# Reshaping a nanobody against a Micrococcales cupin

The target is a cupin from Micrococcales, possibly one domain of a larger protein.

Target sequence: MIRPETVGPTLYTRPARSGPVDRFEPGDALVRTLIDTDRFEVGIWEALPGESFWVDEHELDEFQYVISGEATVVLPNDRTAMVARAGEVVYMPAGTAHQTMNRGAEPLRVLYCAPPNAIAT

Starting nanobody, numbered sequentially like the target: QVQLVESGGGLVQPGGSLRLSCAASGFTLNDYRMYWVRQAPGKGPEWLSHMTMDGLFTKYTDSVKGRFTISRDNAKNTLYLQMNSLKPDDTAVYYCVARRNVYAKRLYWGQGTQVTVSS

Predicted structure:
Amino acid sequence: MIRPETVGPTLYTRPARSGPVDRFEPGDALVRTLIDTDRFEVGIWEALPGESFWVDEHELDEFQYVISGEATVVLPNDRTAMVARAGEVVYMPAGTAHQTMNRGAEPLRVLYCAPPNAIAT
Amino acid sequence: QVQLVESGGGLVQPGGSLRLSCAASGFTLNDYRMYWVRQAPGKGPEWLSHMTMDGLFTKYTDSVKGRFTISRDNAKNTLYLQMNSLKPDDTAVYYCVARRNVYAKRLYWGQGTQVTVSS
Repeated sequence: MIRPETVGPTLYTRPARSGPVDRFEPGDALVRTLIDTDRFEVGIWEALPGESFWVDEHELDEFQYVISGEATVVLPNDRTAMVARAGEVVYMPAGTAHQTMNRGAEPLRVLYCAPPNAIAT
Repeated sequence: QVQLVESGGGLVQPGGSLRLSCAASGFTLNDYRMYWVRQAPGKGPEWLSHMTMDGLFTKYTDSVKGRFTISRDNAKNTLYLQMNSLKPDDTAVYYCVARRNVYAKRLYWGQGTQVTVSS
């Protein structure tokens, strides 16, 4: 067994605005990853009015905590939608197709906890 | 422009060692989850190892565990794969791959470097 210079996880902190801000395409929300582990990913999701994330679905649970603004969460397979405001949590059970978008007038910021950044196999 | 360039491949005898390098440009390695993948002739890709963006977690597939070591040098923006106790079955093209986060649909691939393990 080989263990590189990396040791197991330790207690650490990271500023919520650390690292570069990326968009995948024009009109997409920004994603900033804060914690990347083999068990989950945590980050900040930011969307201006009219921006959205793609329809997403994971084999493990996800939750989103609305820091500020108003999130419209659409469940396309169930043809339903809900609204979450600052201070509210949205829980997405595994296998739930969902799309989060900003249909409000103010910037939306969301803390997400999602399955790990793993290549599906 | 985002680029990953692998090097360090070549012909080596069974039991030998090689160190592969993956030099990144156009982005910083520690903002991405990094992978090593190999593809042998006539086979699908095999995902060998990864390192999380902060470098604290590494994982290996069973076929290379104990023989291969993933590491990086942040100052050189370069990912490494140290390969020891090489076997003929390790013959393949080796790629480094980067993925931004759990939502990313795009993967960034290097051009690959050939490793041949033969007498």

Every structure and binding outcome here is computed, not measured.

## 1. Asn101 to Tyr, Ala104 to Leu

With these two CDR3 substitutions, the nanobody is predicted to bind far worse, so the starting sequence remains the working design. Originally, Asn101 only grazes the target and Ala104 rests against the target's Phe24. The mutant has no reliable pose, perhaps because the loop lacks room for two larger side chains.

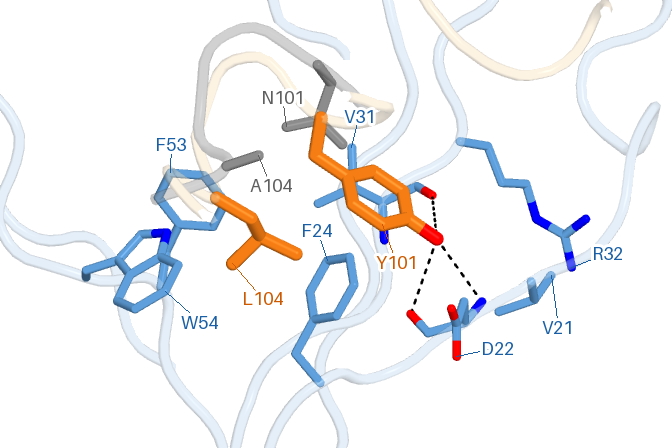
Asn101 to Tyr and Ala104 to Leu near target Phe24 and Val31, with old side chains gray, new ones orange and target residues blue. Dashes in these pictures mark polar contacts in a single prediction; some don't hold up in repeat predictions, and the text doesn't count them.

## 2. Thr52 to Arg, Leu56 to Phe

Predicted affinity falls sharply for this CDR2 pair. In the working design, Thr52 sits against target Asp36 and Thr37, and Leu56 against target Tyr12. Arginine could in principle pair with the aspartate, but no dependable complex emerges, so crowding is only a guess.

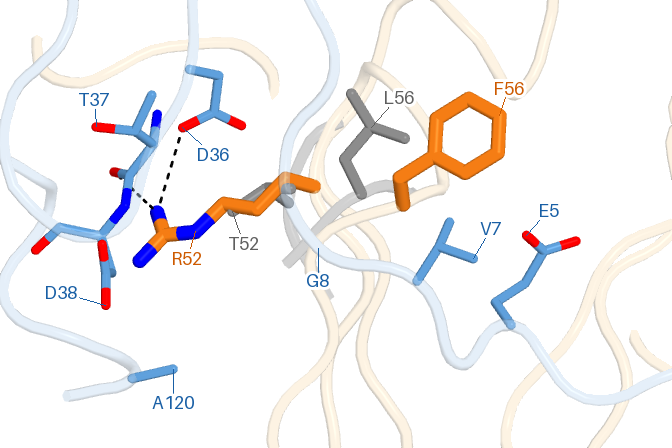
Thr52 to Arg and Leu56 to Phe, with target Asp36, Thr37 and Asp38.

## 3. Met53 to Ala, Leu56 to Phe

This mutant is predicted to bind worse. Met53 normally lies across target Thr33, Leu34 and Asp36, a surface alanine is too short to cover. The pose is uncertain, and Phe56 may share the blame.

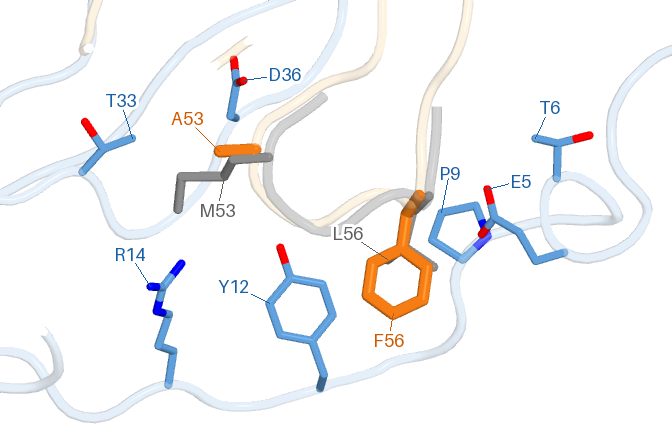
Met53 to Ala and Leu56 to Phe, with target Tyr12, Thr33 and Asp36.

## 4. Thr52 to Ile, Asp54 to Glu

Together these substitutions lower predicted affinity greatly. Isoleucine removes a hydroxyl beside target Asp36, while glutamate lengthens the side chain that hydrogen-bonds to target Tyr12. Either could disturb CDR2, but there is no trustworthy pose to tell.

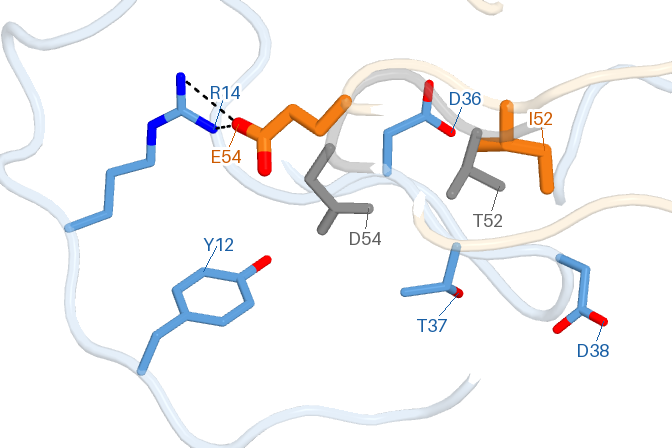
Thr52 to Ile and Asp54 to Glu, with target Tyr12, Asp36 and Thr37.

## 5. Asp31 to Tyr, Gly55 to Ser

Predicted affinity stays about level, and the working design is kept. In CDR1, Tyr31 extends the old contact with target Pro20 to Arg14 and Gly19, while position 55 makes no lasting contact either way. The binder's Arg99 gains salt bridges, but its Arg33 and Tyr35 lose hydrogen bonds to target Asn117, so the changes may cancel.

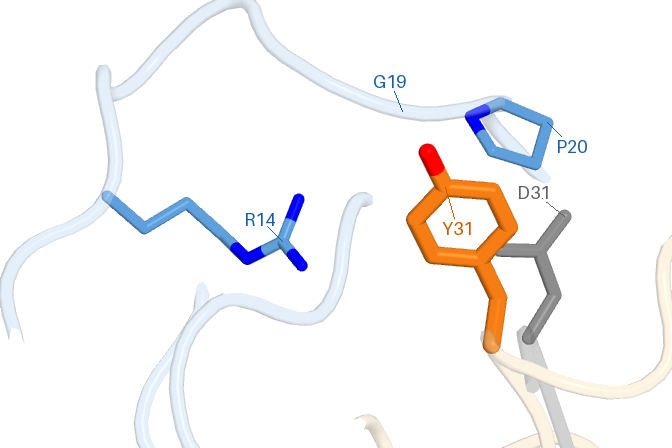
Asp31 to Tyr, with target Arg14, Gly19 and Pro20.

## 6. Asn101 to Arg, Tyr103 to Asn

The mutant is predicted to bind much worse and has no settled pose. Tyr103 in CDR3 ordinarily nestles among target Val31, Phe53, Asp56 and Tyr112 and hydrogen-bonds to Glu62. Asparagine probably cannot fill that space, though the long, charged Arg101 may also interfere.

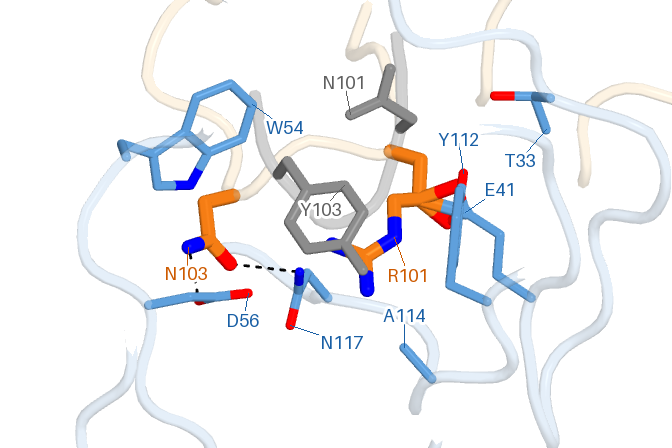
Asn101 to Arg and Tyr103 to Asn, with target Glu41, Asp56 and Tyr112.

## 7. Tyr35 to Leu, Leu107 to Arg

Here predicted affinity falls. Both original residues touch target Ile119, and Tyr35 also hydrogen-bonds to the target backbone at Asn117 and Ile119. Leucine cannot make those bonds, and arginine brings charge to a greasy contact, although the mutant's placement is too uncertain to confirm either explanation.

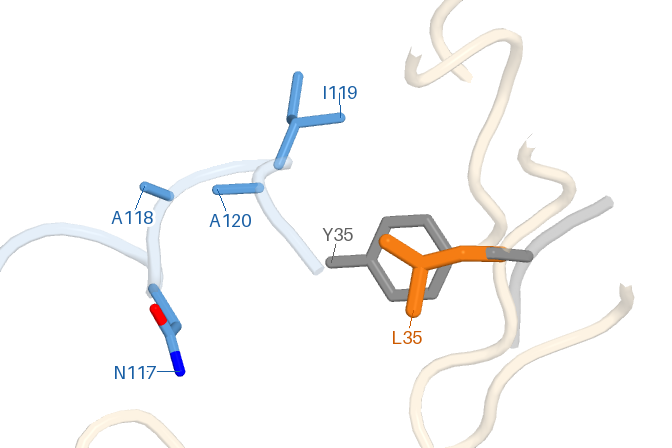
Tyr35 to Leu, with target Asn117, Ala118 and Ile119.

## 8. Tyr35 to Lys, Leu56 to Ile

This pair is predicted to bind far worse, with no convincing pose. Lysine can donate hydrogen bonds, but it offers no ring to lay against target Ile119. Isoleucine's different branching might also spoil the contact with target Tyr12.

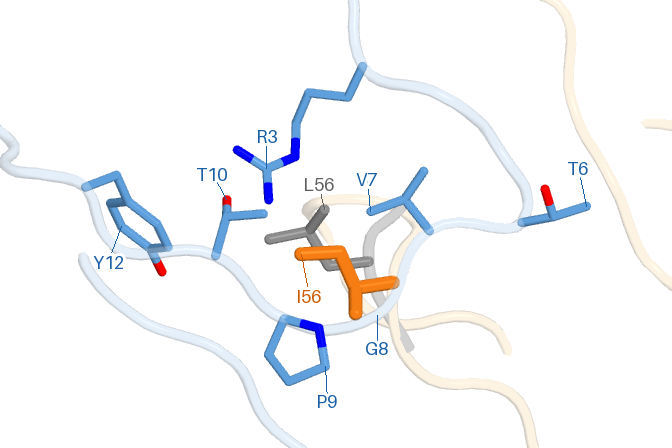
Leu56 to Ile, with target Pro9, Thr10 and Tyr12.

## 9. Arg33 to Leu, Tyr103 to Ser

Predicted affinity drops steeply, and no reliable complex forms. Arg33 in CDR1 supplies salt bridges to target Asp36 and Asp38, plus hydrogen bonds to the backbone of Thr37 and Asn117. Leucine can make none of these, and Ser103 lacks tyrosine's ring, so two likely anchors go at once.

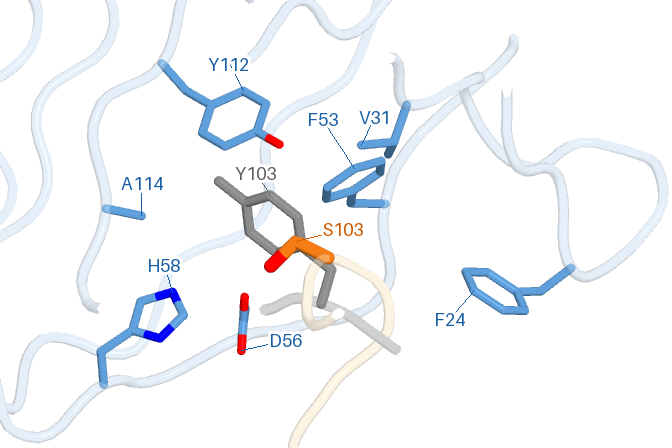
Tyr103 to Ser, with target Val31, Phe53, Asp56 and Tyr112.

## 10. Arg99 to Lys, Arg100 to Pro

This CDR3 mutant is predicted to bind better and becomes the working design. Lys99 keeps the hydrogen bonds to target Asn117 and Ala118 and adds contact with Ile119. Pro100 still touches target Asp22 but gives up the salt bridge there, along with contact with Phe24, which the binder's Lys105 and Arg106 now meet. Proline may stiffen the loop in a useful shape, though neither substitution is tested alone.

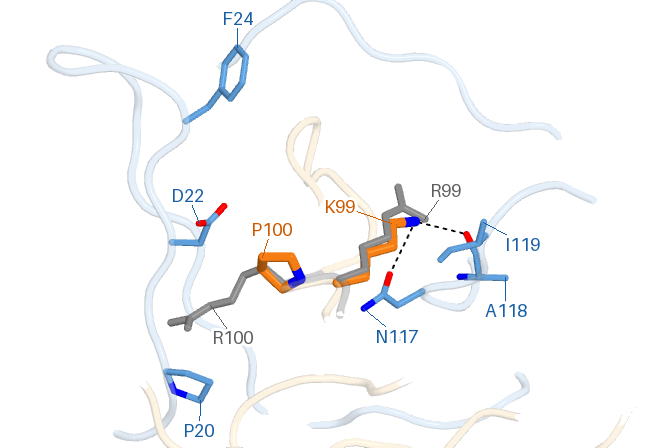
Arg99 to Lys and Arg100 to Pro, with target Asp22, Phe24, Asn117 and Ile119.

## 11. Phe57 to Tyr, Tyr103 to Leu

A large fall in predicted affinity follows. Of Tyr103's many target neighbors, leucine retains only Phe53 and Tyr112, and the hydrogen bond to Glu62 disappears. In CDR2, Tyr57 keeps target Pro9 but loses Thr37. The underfilled pocket around position 103 seems the likelier cause.

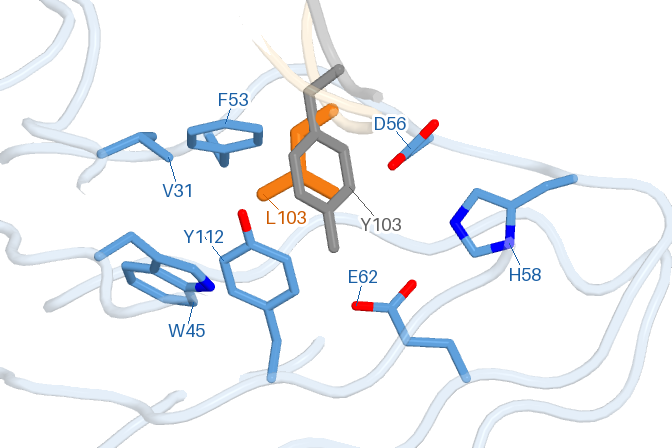
Tyr103 to Leu, with target Trp45, Phe53, Glu62 and Tyr112.

## 12. Asp54 to Trp, Val102 to Tyr

Predicted affinity rises greatly, and this mutant becomes the working design. Asp54 has been only skimming the target, whereas tryptophan lies against target Tyr12 and Arg14, natural partners for an aromatic ring. Tyr102 preserves the backbone hydrogen bond to target Glu41, adds a bond to Asp56, and trades valine's packing on Glu41, Pro116 and Asn117 for Asp56, Ala114 and Pro115.

The pose also shifts, bringing the binder's framework Val2 onto target Phe24 and Glu25 while contacts with Pro20 and Asp22 lapse. Either ring, or both, could drive the gain.

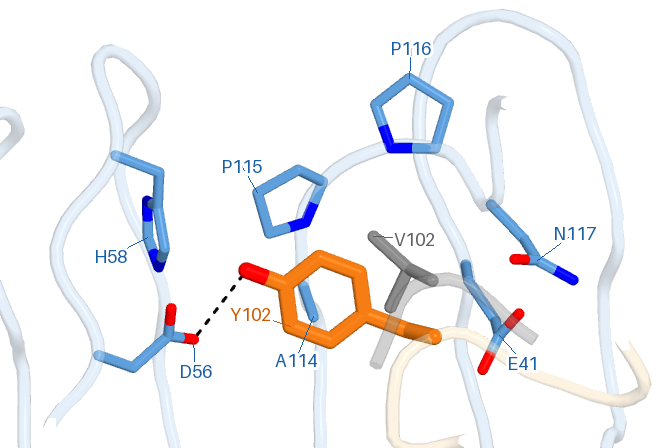
Val102 to Tyr, with target Glu41, Asp56, Ala114 and Pro115.

## 13. Trp54 to Ile, Tyr108 to Pro

The nanobody is now predicted to bind much worse, without a credible pose. Isoleucine lacks the broad face that covers target Tyr12 and Arg14. At the end of CDR3, proline removes a ring that rests on target Phe24 and Glu25 and hydrogen-bonds to Asp28. Both losses could matter.

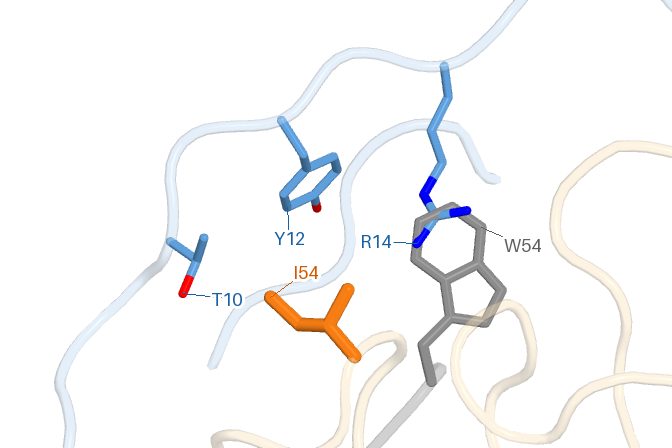
Trp54 to Ile, with target Thr10, Tyr12 and Arg14.

## 14. Met53 to Arg, Trp54 to Asp

These substitutions send predicted affinity far down. Asp54 forms a salt bridge with target Arg14 but abandons Tyr12. Arg53 hydrogen-bonds to the backbone of target Thr33, yet loses Leu34 and puts its positive charge near Arg14. The binder's Val2 also disengages. The new polar bonds apparently cannot offset the lost packing and possible repulsion.

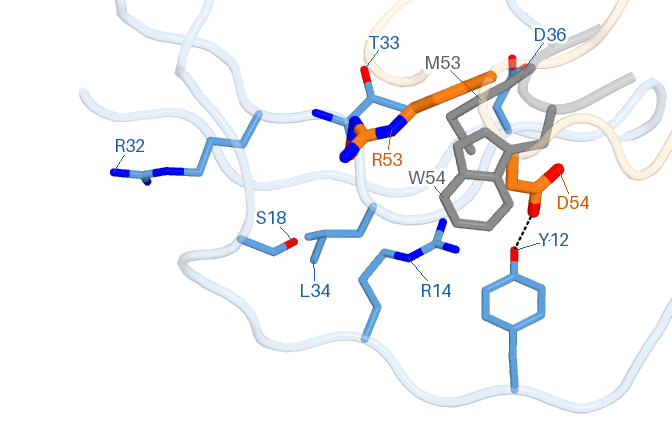
Met53 to Arg and Trp54 to Asp, with target Tyr12, Arg14, Thr33 and Leu34.

## 15. Leu56 to Tyr, Tyr103 to Trp

This mutant is predicted to bind far worse. Tyr56 makes firmer contact with target Tyr12, and Trp103 touches more target residues than tyrosine does, but it loses Trp45 and the hydrogen bond to Glu62. The pose shifts and the binder's Val2 lets go, suggesting that the extra bulk fits only by displacing other contacts.

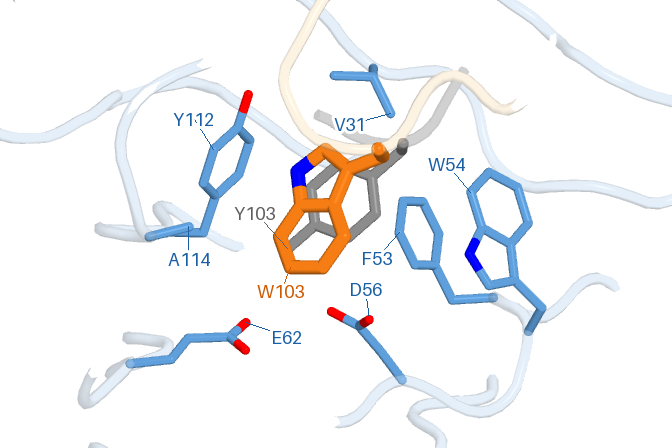
Tyr103 to Trp, with target Phe53, Trp54, Glu62 and Tyr112.

## 16. Phe57 to Ala, Tyr103 to Asp

Predicted affinity falls a long way. Ala57 merely brushes target Thr37, where phenylalanine packs, and Asp103 holds no lasting contact in the shifted pose. A small acid is probably ill suited to an aromatic pocket that already contains the target's Glu62.

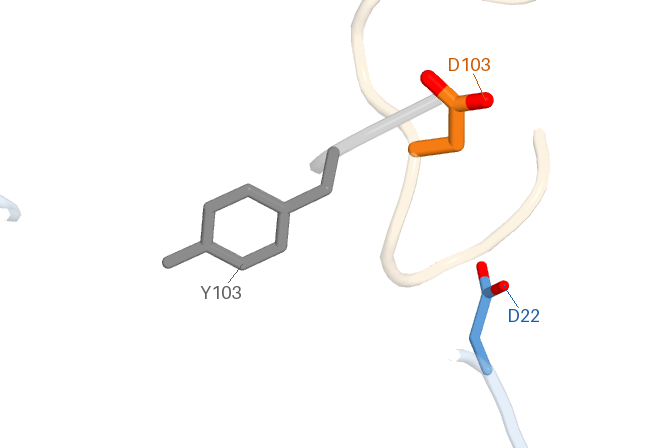
Tyr103 to Asp with target Asp22, the old binder laid onto the new pose.

## 17. Tyr102 to Ser, Arg106 to Gly

With these CDR3 substitutions, the design is predicted to bind much worse. Serine is likely too short to reach target Asp56 or cover Ala114 and Pro115. Glycine removes a salt bridge to target Glu25 and may loosen the loop. No dependable pose is available to separate the effects.

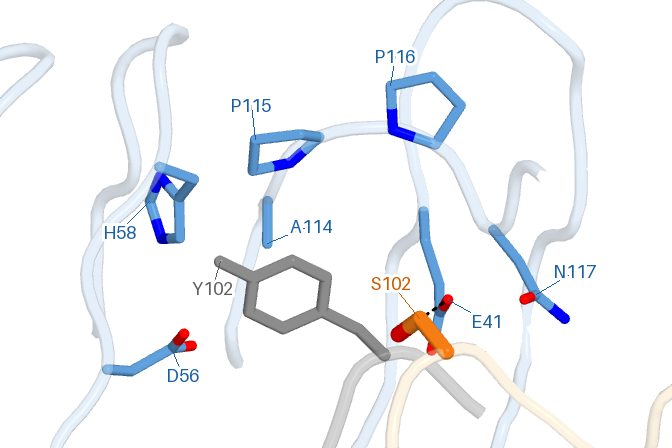
Tyr102 to Ser, with target Asp56, Ala114 and Pro115.

## 18. Met53 to Arg, Tyr102 to Val

Predicted affinity falls, and the working design stands. Val102 keeps the backbone bond to target Glu41 but loses Asp56 and Pro115. Arg53 gains a salt bridge to target Asp22 while leaving Leu34, and the binder's Trp54 slips off target Tyr12. This is consistent with a benefit from Tyr102, though Arg53 clouds the comparison.

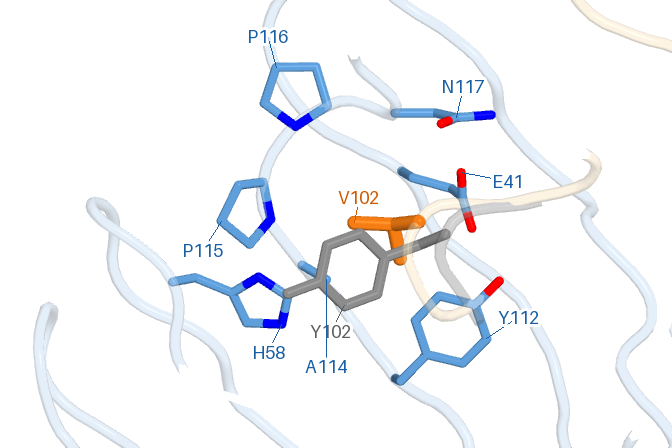
Tyr102 to Val, with target Glu41, Ala114, Pro115 and Asn117.

## The resulting design

The best design is mutant 12, which carries Asp54 to Trp, Arg99 to Lys, Arg100 to Pro and Val102 to Tyr. It is predicted to bind far better than the starting nanobody, with a confidently modelled interface.

Final sequence: QVQLVESGGGLVQPGGSLRLSCAASGFTLNDYRMYWVRQAPGKGPEWLSHMTMWGLFTKYTDSVKGRFTISRDNAKNTLYLQMNSLKPDDTAVYYCVAKPNYYAKRLYWGQGTQVTVSS

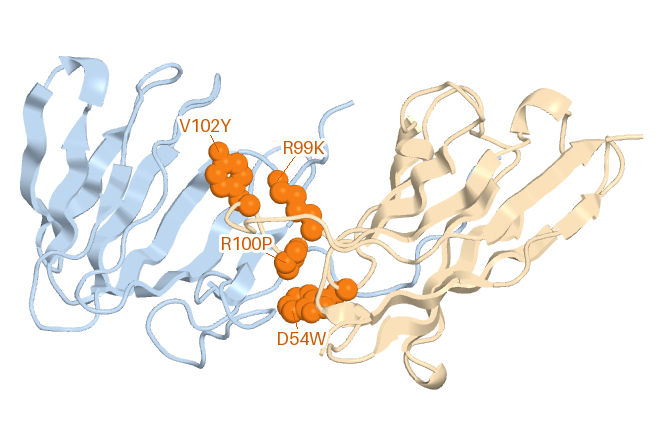
The final complex, with the target pale blue, the binder pale orange and the side chains that differ from the start as orange spheres.

## What this target wants

The predictions favor aromatic rings with well-placed hydrogen bonds, though paired substitutions make each position's role an inference. Binder position 103 appears to need tyrosine, which fills the pocket of target Trp45, Phe53, Trp54 and Tyr112 and bonds to Glu62. Every mutant replacing it, with something smaller or larger, is predicted to bind far worse. Tyrosine at 102 reaches target Asp56, tryptophan at 54 covers target Tyr12 and Arg14, and Tyr108 lies on target Phe24.

Around these, the models favor Arg33 against the target's acidic Asp36 and Asp38, Tyr35 and Lys99 along the target's Asn117 to Ile119 stretch, and proline at 100. Uncharged Met53 and Leu107 suit target Leu34 and Ile119, respectively.

Avoid stripping these rings, adding bulk at binder positions 52 and 56, or placing positive charge at 53. Extra contacts and salt bridges do not by themselves raise predicted affinity, especially when they come at the cost of existing packing.